Designing an antibody Fv against a DUF3077 domain-containing protein

The target is a DUF3077 domain-containing protein, or possibly one domain of it: MTTQLPDSRAVVADISTDIEAAAMRAHEALNGASPYSMSSPQFRLAGMALQIASLARQMRDEIAASYPPPPPPPTVYGPRR

The starting binder is an antibody Fv made of VH and VL: VH: QVQLVQSGAEVRKPGASVTVSCKTSGYTFTDYSIVWVRQAPGQGLEWMGVIYPSDGEKYFAQKFKGRVTLTRDTSTSTVFMELSSLRSDDTAIYYCARRHDYSIVSDYYYAFQFWGQGTLVTVSS VL: DIVMTQSPLSLPVTPGEAASISCRSSQSLLVGNVPGLFDWYLQKPGQSPQLLIYLISNRFTGVPHRFSGSGSGTEFTLKISRVEAEDVGVYYCMQSFFGRTFGQGTKVEIK

Structure prediction before any mutation:
């Protein structure tokens, strides 16, 4: 089944993709901070950027899972390999 | 098949600049980022920076900011690394590598999947 | 920078035996439930590095199943269940969580 997303879910899916991309670029931009410190803002922000990317990805997965599964392929003389 | 072919060995004097090219083939150039890594003789690997060919954005290891320039030419699927103000400890093999872009796959990884053959840059007086 | 410390630095092995390489990060690479940005590379003699394992435990395309990766937090391990002659070279770990840093390398050679 080819599923058409409703307007709001399609819009959110597109936005979530952009959010994930931006968060990963933010993570990249925090690369090379010096001197190293676990208490540094750059270190904490790098972790936050990864968590934002993860949440954006989870949001897309939730939207995808909200549609009915596609129908199984037709069976011809037995299960497909 | 993915290939990254680098320009040939270079010899420079201290204070000069060098440019190494990395011509890519076998994939859509703008879909992946290209990283640069160097290896001094008998030493380990050191990350230098990354360029995103889609928009030309670049990010550098702090050690190399101000000395390294990364550019790309989308019409030839080629990236260029220029290292300026060379010192003798810049003698190394310089590698380009293709990195997986997060926007294509759900994995959160920056692994360097395919590597060029390396370019020896020798800096001597 | 996050320092990645490998041990051993030199690992002579008998063909057919198992081998194990450790990599320790100077700080935890865990961020909530985000997968660790930690990879293994092999550089065979005279060759460019090649990717073996990404995201701690995933084998890259074409990598033999005798290679496996594991670990969490600050401690990571690469195992080779039965070393073959083609496995000689220098093994590097790398983290991509904060900065990009490689371990110093572990040279594996057949004795």
């Amino acid at each position: 089944m080819t599923t058409q997303l409703p307007d709001s879910r399609a819009v959110v899916a597109d936005i979530s993709t952009d959010i994930e991309a931006a968060a990963m670029r933010a993570h990249e931009a925090l690369n090379g901070a010096s001197p190293y410190s676990m208490s540094s803002p750059q270190f904490r922000l790098a972790g936050m950027a990864l968590q934002i990317a993860s949440l954006a990805r989870q949001m897309r997965d939730e939207i995808a899972a909200s549609y009915p599964p596609p129908p199984p392929p037709p069976t011809v003389y037995g299960p497909r390999r | 098949q993915v290939q990254l072919v680098q320009s040939g060995a270079e010899v420079r004097k201290p204070g000069a600049s060098v440019t190494v090219s990395c011509k890519t083939s076998g994939y859509t150039f703008t879909d992946y980022s290209i990283v640069w890594v160097r290896q001094a003789p008998g030493q380990g690997l050191e990350w230098m920076g990354v360029i995103y060919p889609s928009d030309g954005e670049k990010y550098f290891a702090q050690k190399f900011k101000g000395r390294v320039t990364l550019t790309r030419d989308t019409s030839t699927s080629t990236v260029f690394m220029e290292l300026s103000s060379l010192r003798s400890d810049d003698t190394a093999i310089y590698y380009c590598a293709r990195r997986h872009d997060y926007s294509i796959v759900s994995d959160y990884y920056y692994a360097f999947q395919f590597w060029g053959q390396g370019t020896l840059v020798t800096v001597s007086s | 920078d996050i320092v990645m410390t490998q041990s051993p630095l030199s690992l002579p092995v008998t063909p057919g035996e198992a081998a194990s390489i450790s990599c320790r990060s100077s700080q935890s690479l865990l961020v909530g439930n985000v997968p660790g940005l930690f990879d293994w590379y092999l550089q065979k003699p005279g060759q460019s590095p090649q990717l073996l394992i990404y995201l701690i435990s995933n084998r890259f395309t074409g990598v033999p199943h005798r290679f496996s990766g594991s670990g969490s937090g600050t401690e990571f391990t690469l195992k080779i269940s039965r070393v073959e002659a083609e496995d000689v070279g220098v093994y590097y770990c790398m983290q991509s969580f904060f900065g990009r840093t490689f371990g110093q390398g572990t040279k594996v050679e057949i004795k």

All structures and binding outcomes here come from computation, not from experiment. Numbering runs sequentially along each chain rather than following an antibody scheme. Binder residues are marked VH or VL, and unmarked residues belong to the target.

The starting design straddles target helices and the loop between them. In CDR-H2, VH Asp55 and VH Glu57 form salt bridges with Arg25, while VH Tyr52 lies against Arg25 and Glu28. Glu28 also pairs with VH Arg99 and VL Arg100. In CDR-H3, VH Tyr102 and VH Tyr110 rest on Met24. CDR-L1 covers Gly47, Leu50 and Gln51, and in CDR-L3, VL Phe97 and VL Phe98 meet Phe43.

1. Problem: VH Asp55 pairs with Arg25, and VL Phe98 touches Tyr36, Phe43 and Ala46. Does tryptophan in place of VH Asp55, with tyrosine in place of VL Phe98, strengthen predicted binding? Solution: No, predicted binding gets weaker, and the starting design stays. No reliable placement on the target emerges, so there are no new contacts to interpret. Losing the charge pair or adding a hydroxyl to a hydrophobic patch could each be costly.

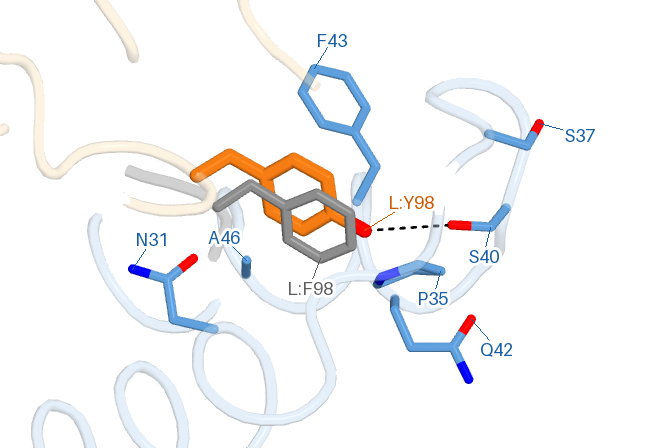
Tyrosine in place of VL Phe98 near Gln42, Phe43 and Ala46, with the old side chain gray, the new one orange and target residues blue. The close-ups each come from a single predicted structure, whose polar contacts are dashed; a bond that most other predictions lack is treated as absent in the text.

2. Problem: VH Asp55 pairs with Arg25, VH Tyr59 lies on Glu28 and Ala29, and VH Tyr108 has no lasting contact. True or false: glycine in place of VH Asp55, lysine in place of VH Tyr59 and leucine in place of VH Tyr108 make a weaker predicted binder. Solution: True, it is predicted to be weaker, and the changes are dropped. The lysine hydrogen-bonds to the backbone of Glu28 and Asn31, but the binder shifts, and VH positions 52, 55 and 57 lose their hold on Arg25. That loss may outweigh the new bonds.

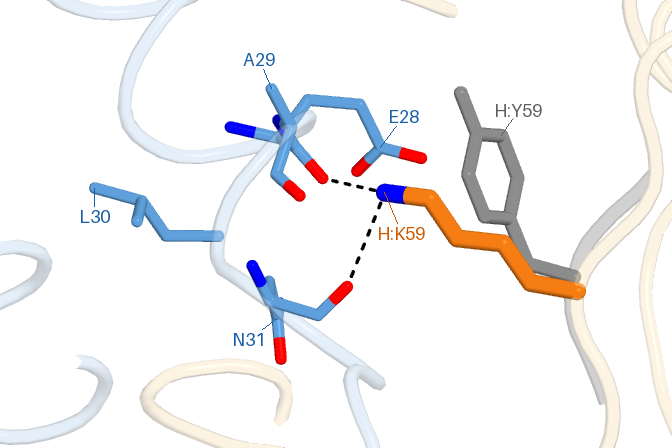
Lysine in place of VH Tyr59 near Glu28, Ala29 and Asn31, with the old binder overlaid on the new pose.

3. Problem: VL Val31 touches Gly47 and Gln51. With leucine in place of VL Val31, does predicted binding go down? Solution: No, it is predicted to go up instead, making this the best design so far. Leucine keeps both partners and reaches Leu50, while VH Tyr109 gains Met24 and VL Phe98 gains Gly47. Glycine leaves a hollow on a helix surface, which the longer hydrophobic side chain probably fills better.

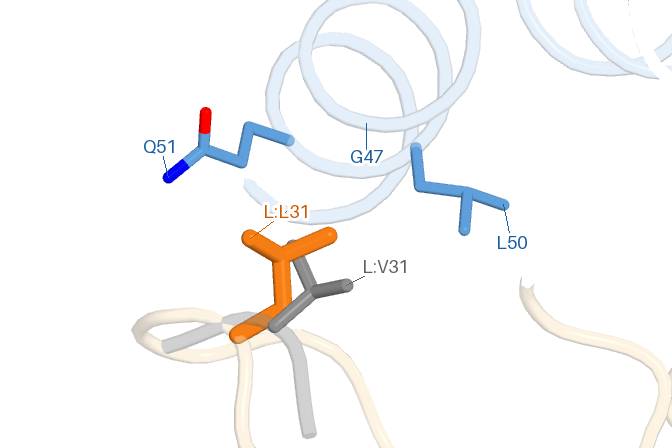
Leucine in place of VL Val31 beside Gly47, Leu50 and Gln51.

4. Problem: VH Asp55 still forms its salt bridge with Arg25. What does tyrosine in place of VH Asp55 do to the modelled strength of the complex? Solution: It weakens the modelled complex and is discarded. The tyrosine finds no steady partner, and the binder moves, gaining some contacts but separating VH Val50 from Glu28 and VH Tyr52 from Arg25. This lone change suggests that the negative charge helps anchor CDR-H2.

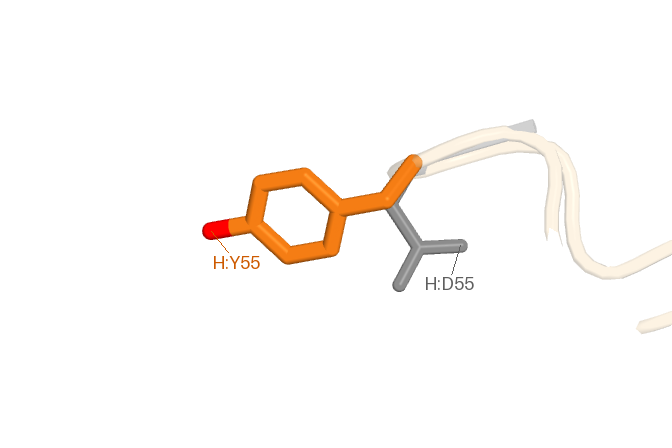
Tyrosine in place of VH Asp55, with the old binder overlaid on the new pose and no target residue close enough to show.

5. Problem: VH Tyr52 lies against Arg25 and Glu28 and hydrogen-bonds to the latter, while VL Leu37 touches Leu50. What would you expect from aspartate in place of VH Tyr52 and valine in place of VL Leu37? Solution: Expect weaker binding, so neither is kept. Valine still reaches Leu50, but aspartate makes no lasting contact, the pose shifts and VH Asp55 loses Arg25. Trading a ring for an acid near Glu28 plausibly replaces packing with repulsion, although the changes are not tested separately.

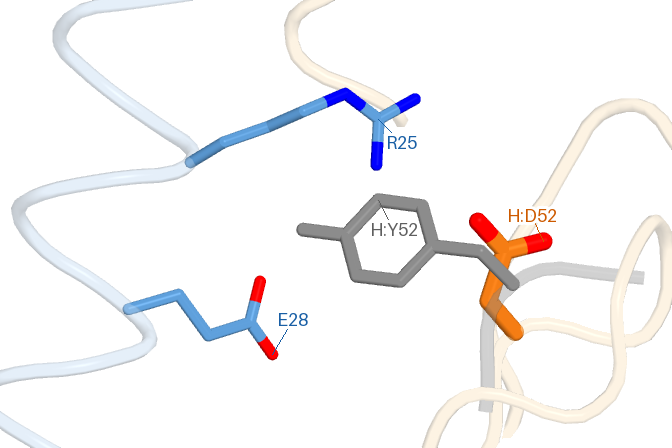
Aspartate in place of VH Tyr52, with Arg25 and Glu28.

6. Problem: In the best design so far, VH Ile104 touches Thr17 and Arg60, with a backbone hydrogen bond to Arg60. Does valine in place of VH Ile104 compromise predicted binding? Solution: No, the prediction roughly matches, and isoleucine stays. Valine loses those contacts as the binder shifts, while VH Tyr108 settles against Ala53 and Arg57, perhaps compensating.

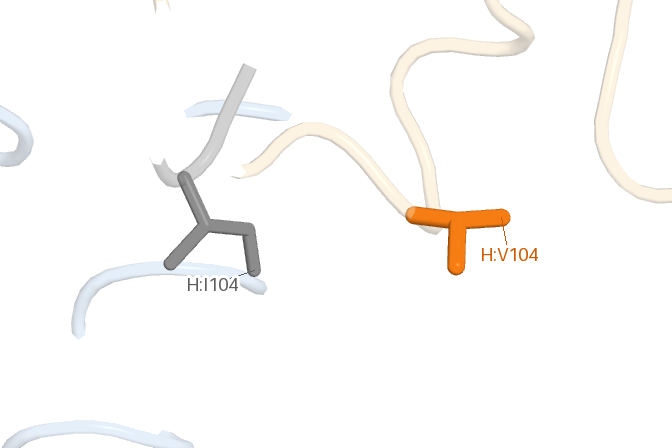
Valine in place of VH Ile104, with the old binder overlaid on the new pose and no target residue close enough to show.

7. Problem: VH Tyr110 rests on Met24 and His27, hydrogen-bonding to His27 and the Met24 backbone. Does histidine in place of VH Tyr110 strengthen predicted binding? Solution: No, predicted binding stays about the same, and tyrosine remains. Histidine keeps only the packing against Met24, and VH Tyr59 picks up Arg25. The tyrosine's hydrogen bonds therefore seem dispensable.

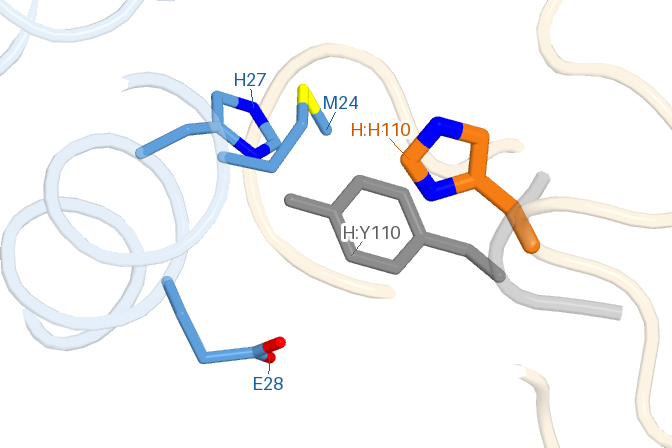
Histidine in place of VH Tyr110, with Met24, His27 and Glu28.

8. Problem: Neither VH Ser33 nor VL Gly36 steadily touches the target. True or false: valine in place of VH Ser33 and isoleucine in place of VL Gly36 make a weaker predicted binder. Solution: False, it is predicted to be stronger, and both changes carry forward. Neither new residue holds the target. Elsewhere, VH Tyr59 gains Arg25, VL Phe97 gains Phe43 and VL Phe98 trades Gly47 for Met38, while VL Leu31 loses Leu50 and VL Asn33 loses a backbone hydrogen bond to Ser54. The branched side chains may reshape or steady their loops, but the contacts do not reveal which change matters.

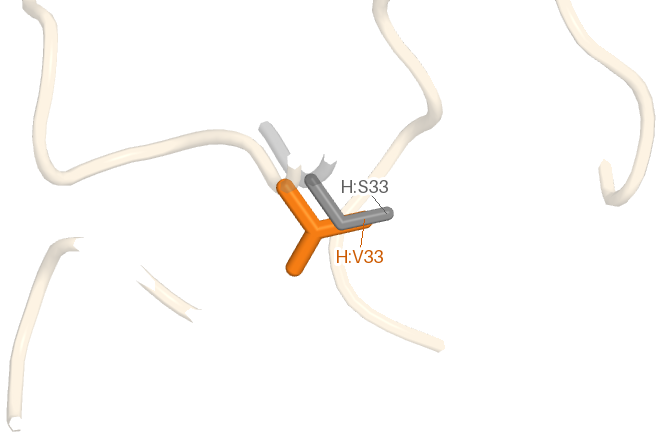
Valine in place of VH Ser33, with no target residue close enough to show.

9. Problem: VH Tyr108 and VL Ile56 have no lasting target contacts. With leucine in place of VH Tyr108 and valine in place of VL Ile56, does predicted binding go down? Solution: No, it stays level in the prediction, and neither is adopted. The replacements also lack steady partners, which probably explains the indifference.

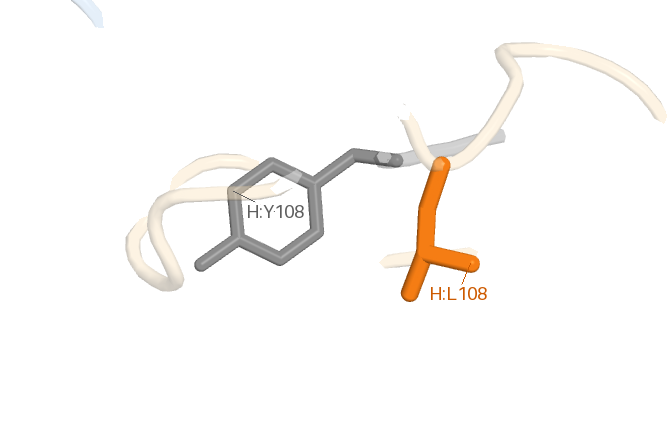
Leucine in place of VH Tyr108, with no target residue near enough to draw.

10. Problem: VH Tyr110 now touches only Met24, while VH Pro53 and VL Ile56 have no steady target partner. What would you expect from serine in place of VH Pro53, serine in place of VH Tyr110 and valine in place of VL Ile56? Solution: Expect roughly unchanged binding, so the best design so far stands. None of the new residues holds the target, and VH Gln62 loses Ser34. Even the ring at VH position 110 appears to contribute little.

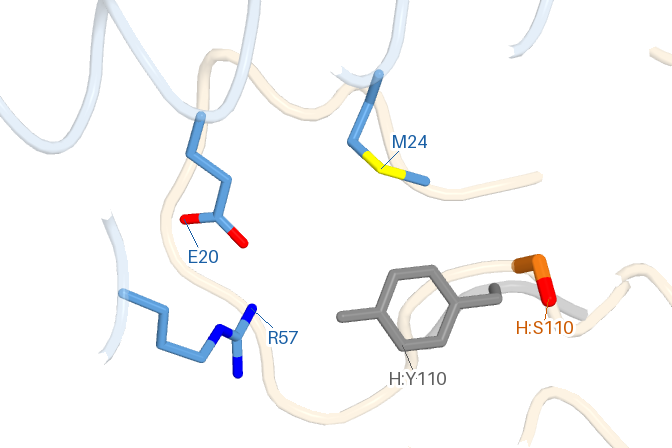
Serine in place of VH Tyr110, with Glu20, Met24 and Arg57.

11. Problem: VH Asp55 pairs with Arg25, VL Leu31 touches Gly47 and Gln51, and VL Phe98 meets Met38, Gln42, Phe43 and Ala46. Do glutamate in place of VH Asp55, phenylalanine in place of VL Leu31 and tyrosine in place of VL Phe98 compromise predicted binding? Solution: Yes, predicted binding suffers, and all are dropped. Glutamate and phenylalanine keep their predecessors' partners. Tyrosine exchanges Met38 for Ser34 and hydrogen-bonds to the Pro35 backbone. These contacts do not clearly explain the decline, and a longer acid, a bulkier side chain or a more polar ring could each fit less well.

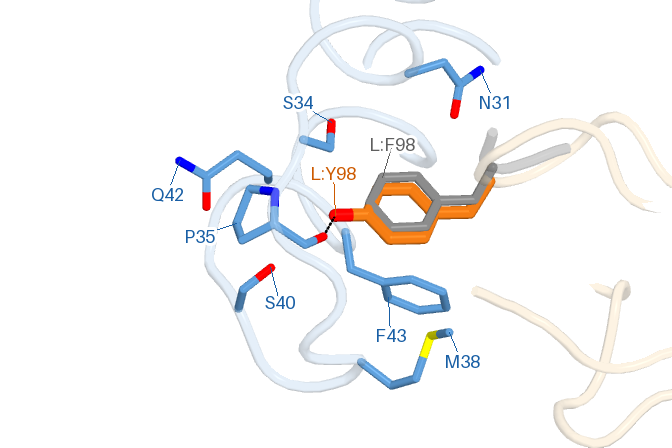
Tyrosine in place of VL Phe98, with Ser34, Pro35, Met38, Gln42 and Phe43.

12. Problem: VL Ile56, in CDR-L2, has no steady target contact. What does valine in place of VL Ile56 do by itself to the modelled strength of the complex? Solution: Nothing notable is predicted, and isoleucine stays. Valine does not engage the target either, so the slight loss of bulk presumably goes unfelt at the interface.

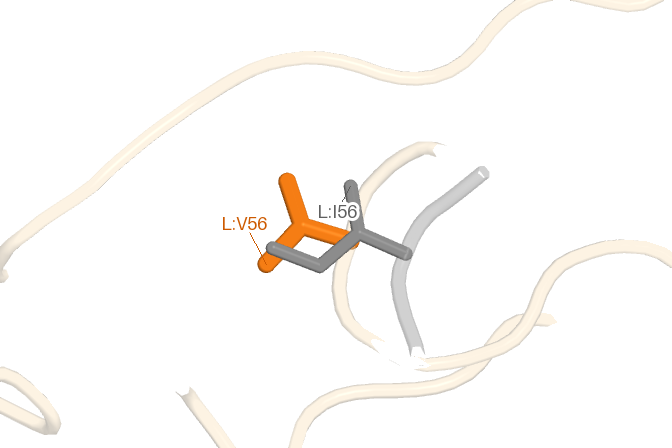
Valine in place of VL Ile56, with no target residue close enough to show.

13. Problem: VH Pro53 sits in CDR-H2 without a lasting target contact. Does serine in place of VH Pro53 strengthen predicted binding? Solution: No, predicted binding stays about the same, and the change is not kept. Serine likewise has no partner, and the loop apparently manages without proline's rigidity.

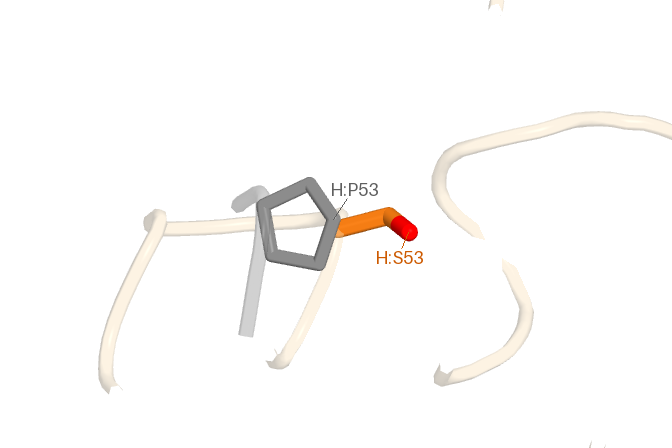
Serine in place of VH Pro53, with no target residue near enough to draw.

14. Problem: In CDR-H3, VH Tyr110 rests on Met24 and VH Phe112 has no steady target contact. True or false: serine in place of VH Tyr110 and isoleucine in place of VH Phe112 make a weaker predicted binder. Solution: False, predicted binding barely shifts, and the best design so far stands. Neither replacement holds the target, and VH Gln62 again loses Ser34. As in step 10, the lost contacts seem minor.

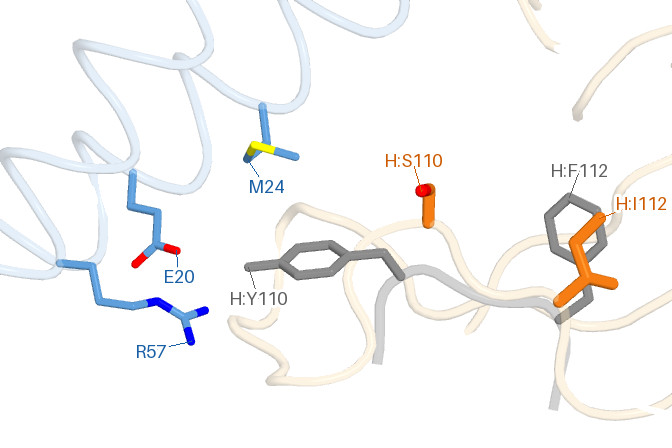
Serine in place of VH Tyr110 and isoleucine in place of VH Phe112, with Glu20, Met24 and Arg57.

15. Problem: VH Val105, in CDR-H3, touches Arg60. With tyrosine in place of VH Val105, does predicted binding go down? Solution: No, it is predicted to stay level, and valine remains. Tyrosine lies against both Arg57 and Arg60, but VL Phe98 loses Met38. Aromatic rings often pair well with arginine, so a local gain may be offset by the distant loss.

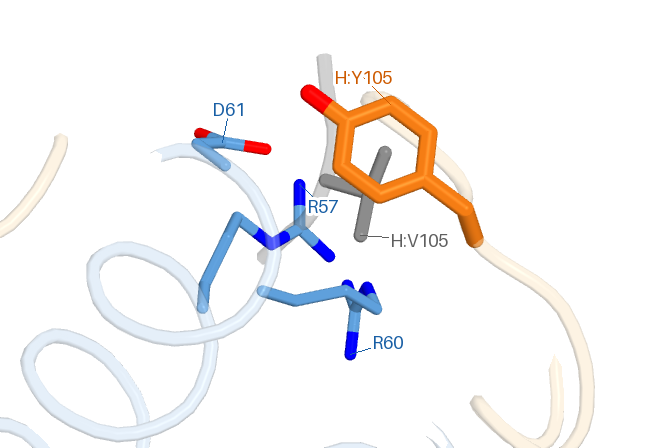
Tyrosine in place of VH Val105 near Arg57, Arg60 and Asp61, with the old binder overlaid on the new pose.

16. Problem: VL Asn33, in CDR-L1, only grazes Ser54 and Gln58. What does histidine in place of VL Asn33 do to the modelled strength of the complex? Solution: Nothing notable in the model, so asparagine stays. Histidine brushes the same residues, and VH Gln62 loses Ser34. This position is probably too peripheral for a polar swap to matter.

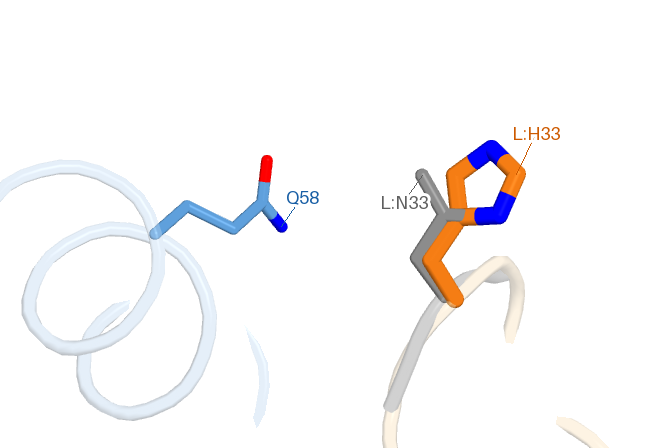
Histidine in place of VL Asn33 near Gln58.

17. Problem: VH Pro53 and VH Phe112 lack steady target contacts, while VL Phe98 meets Met38, Gln42, Phe43 and Ala46. What would you expect from serine in place of VH Pro53, isoleucine in place of VH Phe112 and tryptophan in place of VL Phe98? Solution: Expect stronger binding, and all three changes are kept. Tryptophan retains the old partners and adds Asn31, Gly32, Ala33 and Tyr36 in the target's loop. VL Ser96 gains a backbone hydrogen bond to Asn31, and VL Arg100 bonds to the backbone of Glu28 and Asn31. The larger ring plausibly fills the space between loop and helix. The VH changes looked neutral in steps 13 and 14, but tryptophan is never tested alone, so the gain belongs to the combination.

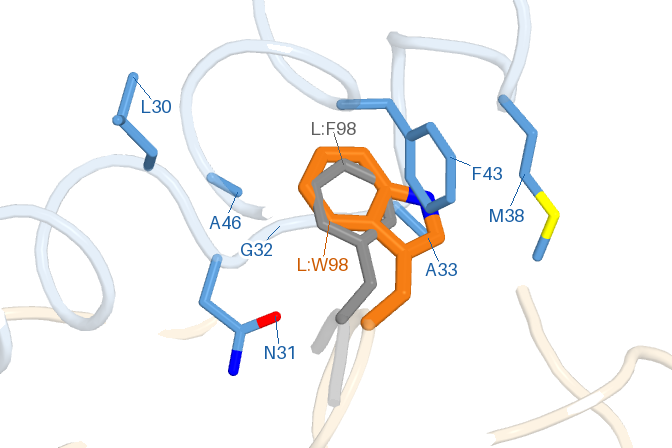
Tryptophan in place of VL Phe98, with Asn31, Gly32, Ala33, Met38, Phe43 and Ala46.

The best design overall comes from step 17 and is predicted to bind far better than the start. It carries VH Val33, VH Ser53, VH Ile112, VL Leu31, VL Ile36 and VL Trp98, and its interface is modelled with confidence.

Its sequence is: VH: QVQLVQSGAEVRKPGASVTVSCKTSGYTFTDYVIVWVRQAPGQGLEWMGVIYSSDGEKYFAQKFKGRVTLTRDTSTSTVFMELSSLRSDDTAIYYCARRHDYSIVSDYYYAIQFWGQGTLVTVSS VL: DIVMTQSPLSLPVTPGEAASISCRSSQSLLLGNVPILFDWYLQKPGQSPQLLIYLISNRFTGVPHRFSGSGSGTEFTLKISRVEAEDVGVYYCMQSFWGRTFGQGTKVEIK

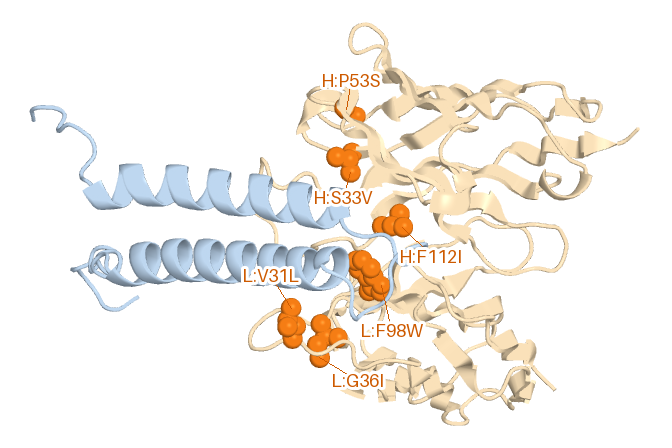
The whole final complex, with the target pale blue, the binder pale orange and side chains that differ from the start as orange spheres.

Against this target, the predictions favor matching charges around Arg25 and Glu28: aspartate at VH 55, tyrosine at VH 52, and the arginines at VH 99 and VL 100, which pair with Glu28 but are never varied. Along the helix from Phe43 to Gln51 they favor hydrophobic side chains, with leucine preferred to valine at VL 31, alongside VL Leu37 and VL Phe97. The best combination has tryptophan at VL 98 spanning that helix and the neighboring loop. Valine at VH 33 and isoleucine at VL 36 are favored as a pair, apparently through indirect effects.

The predictions argue against removing the acid at VH 55 and, less directly, against an acid at VH 52 or tyrosine at VL 98, which appear only in combinations that fare worse. They show little preference among the residues tried at VH 104, 105 and 110 or VL 33 and 56, even where those residues touch the target.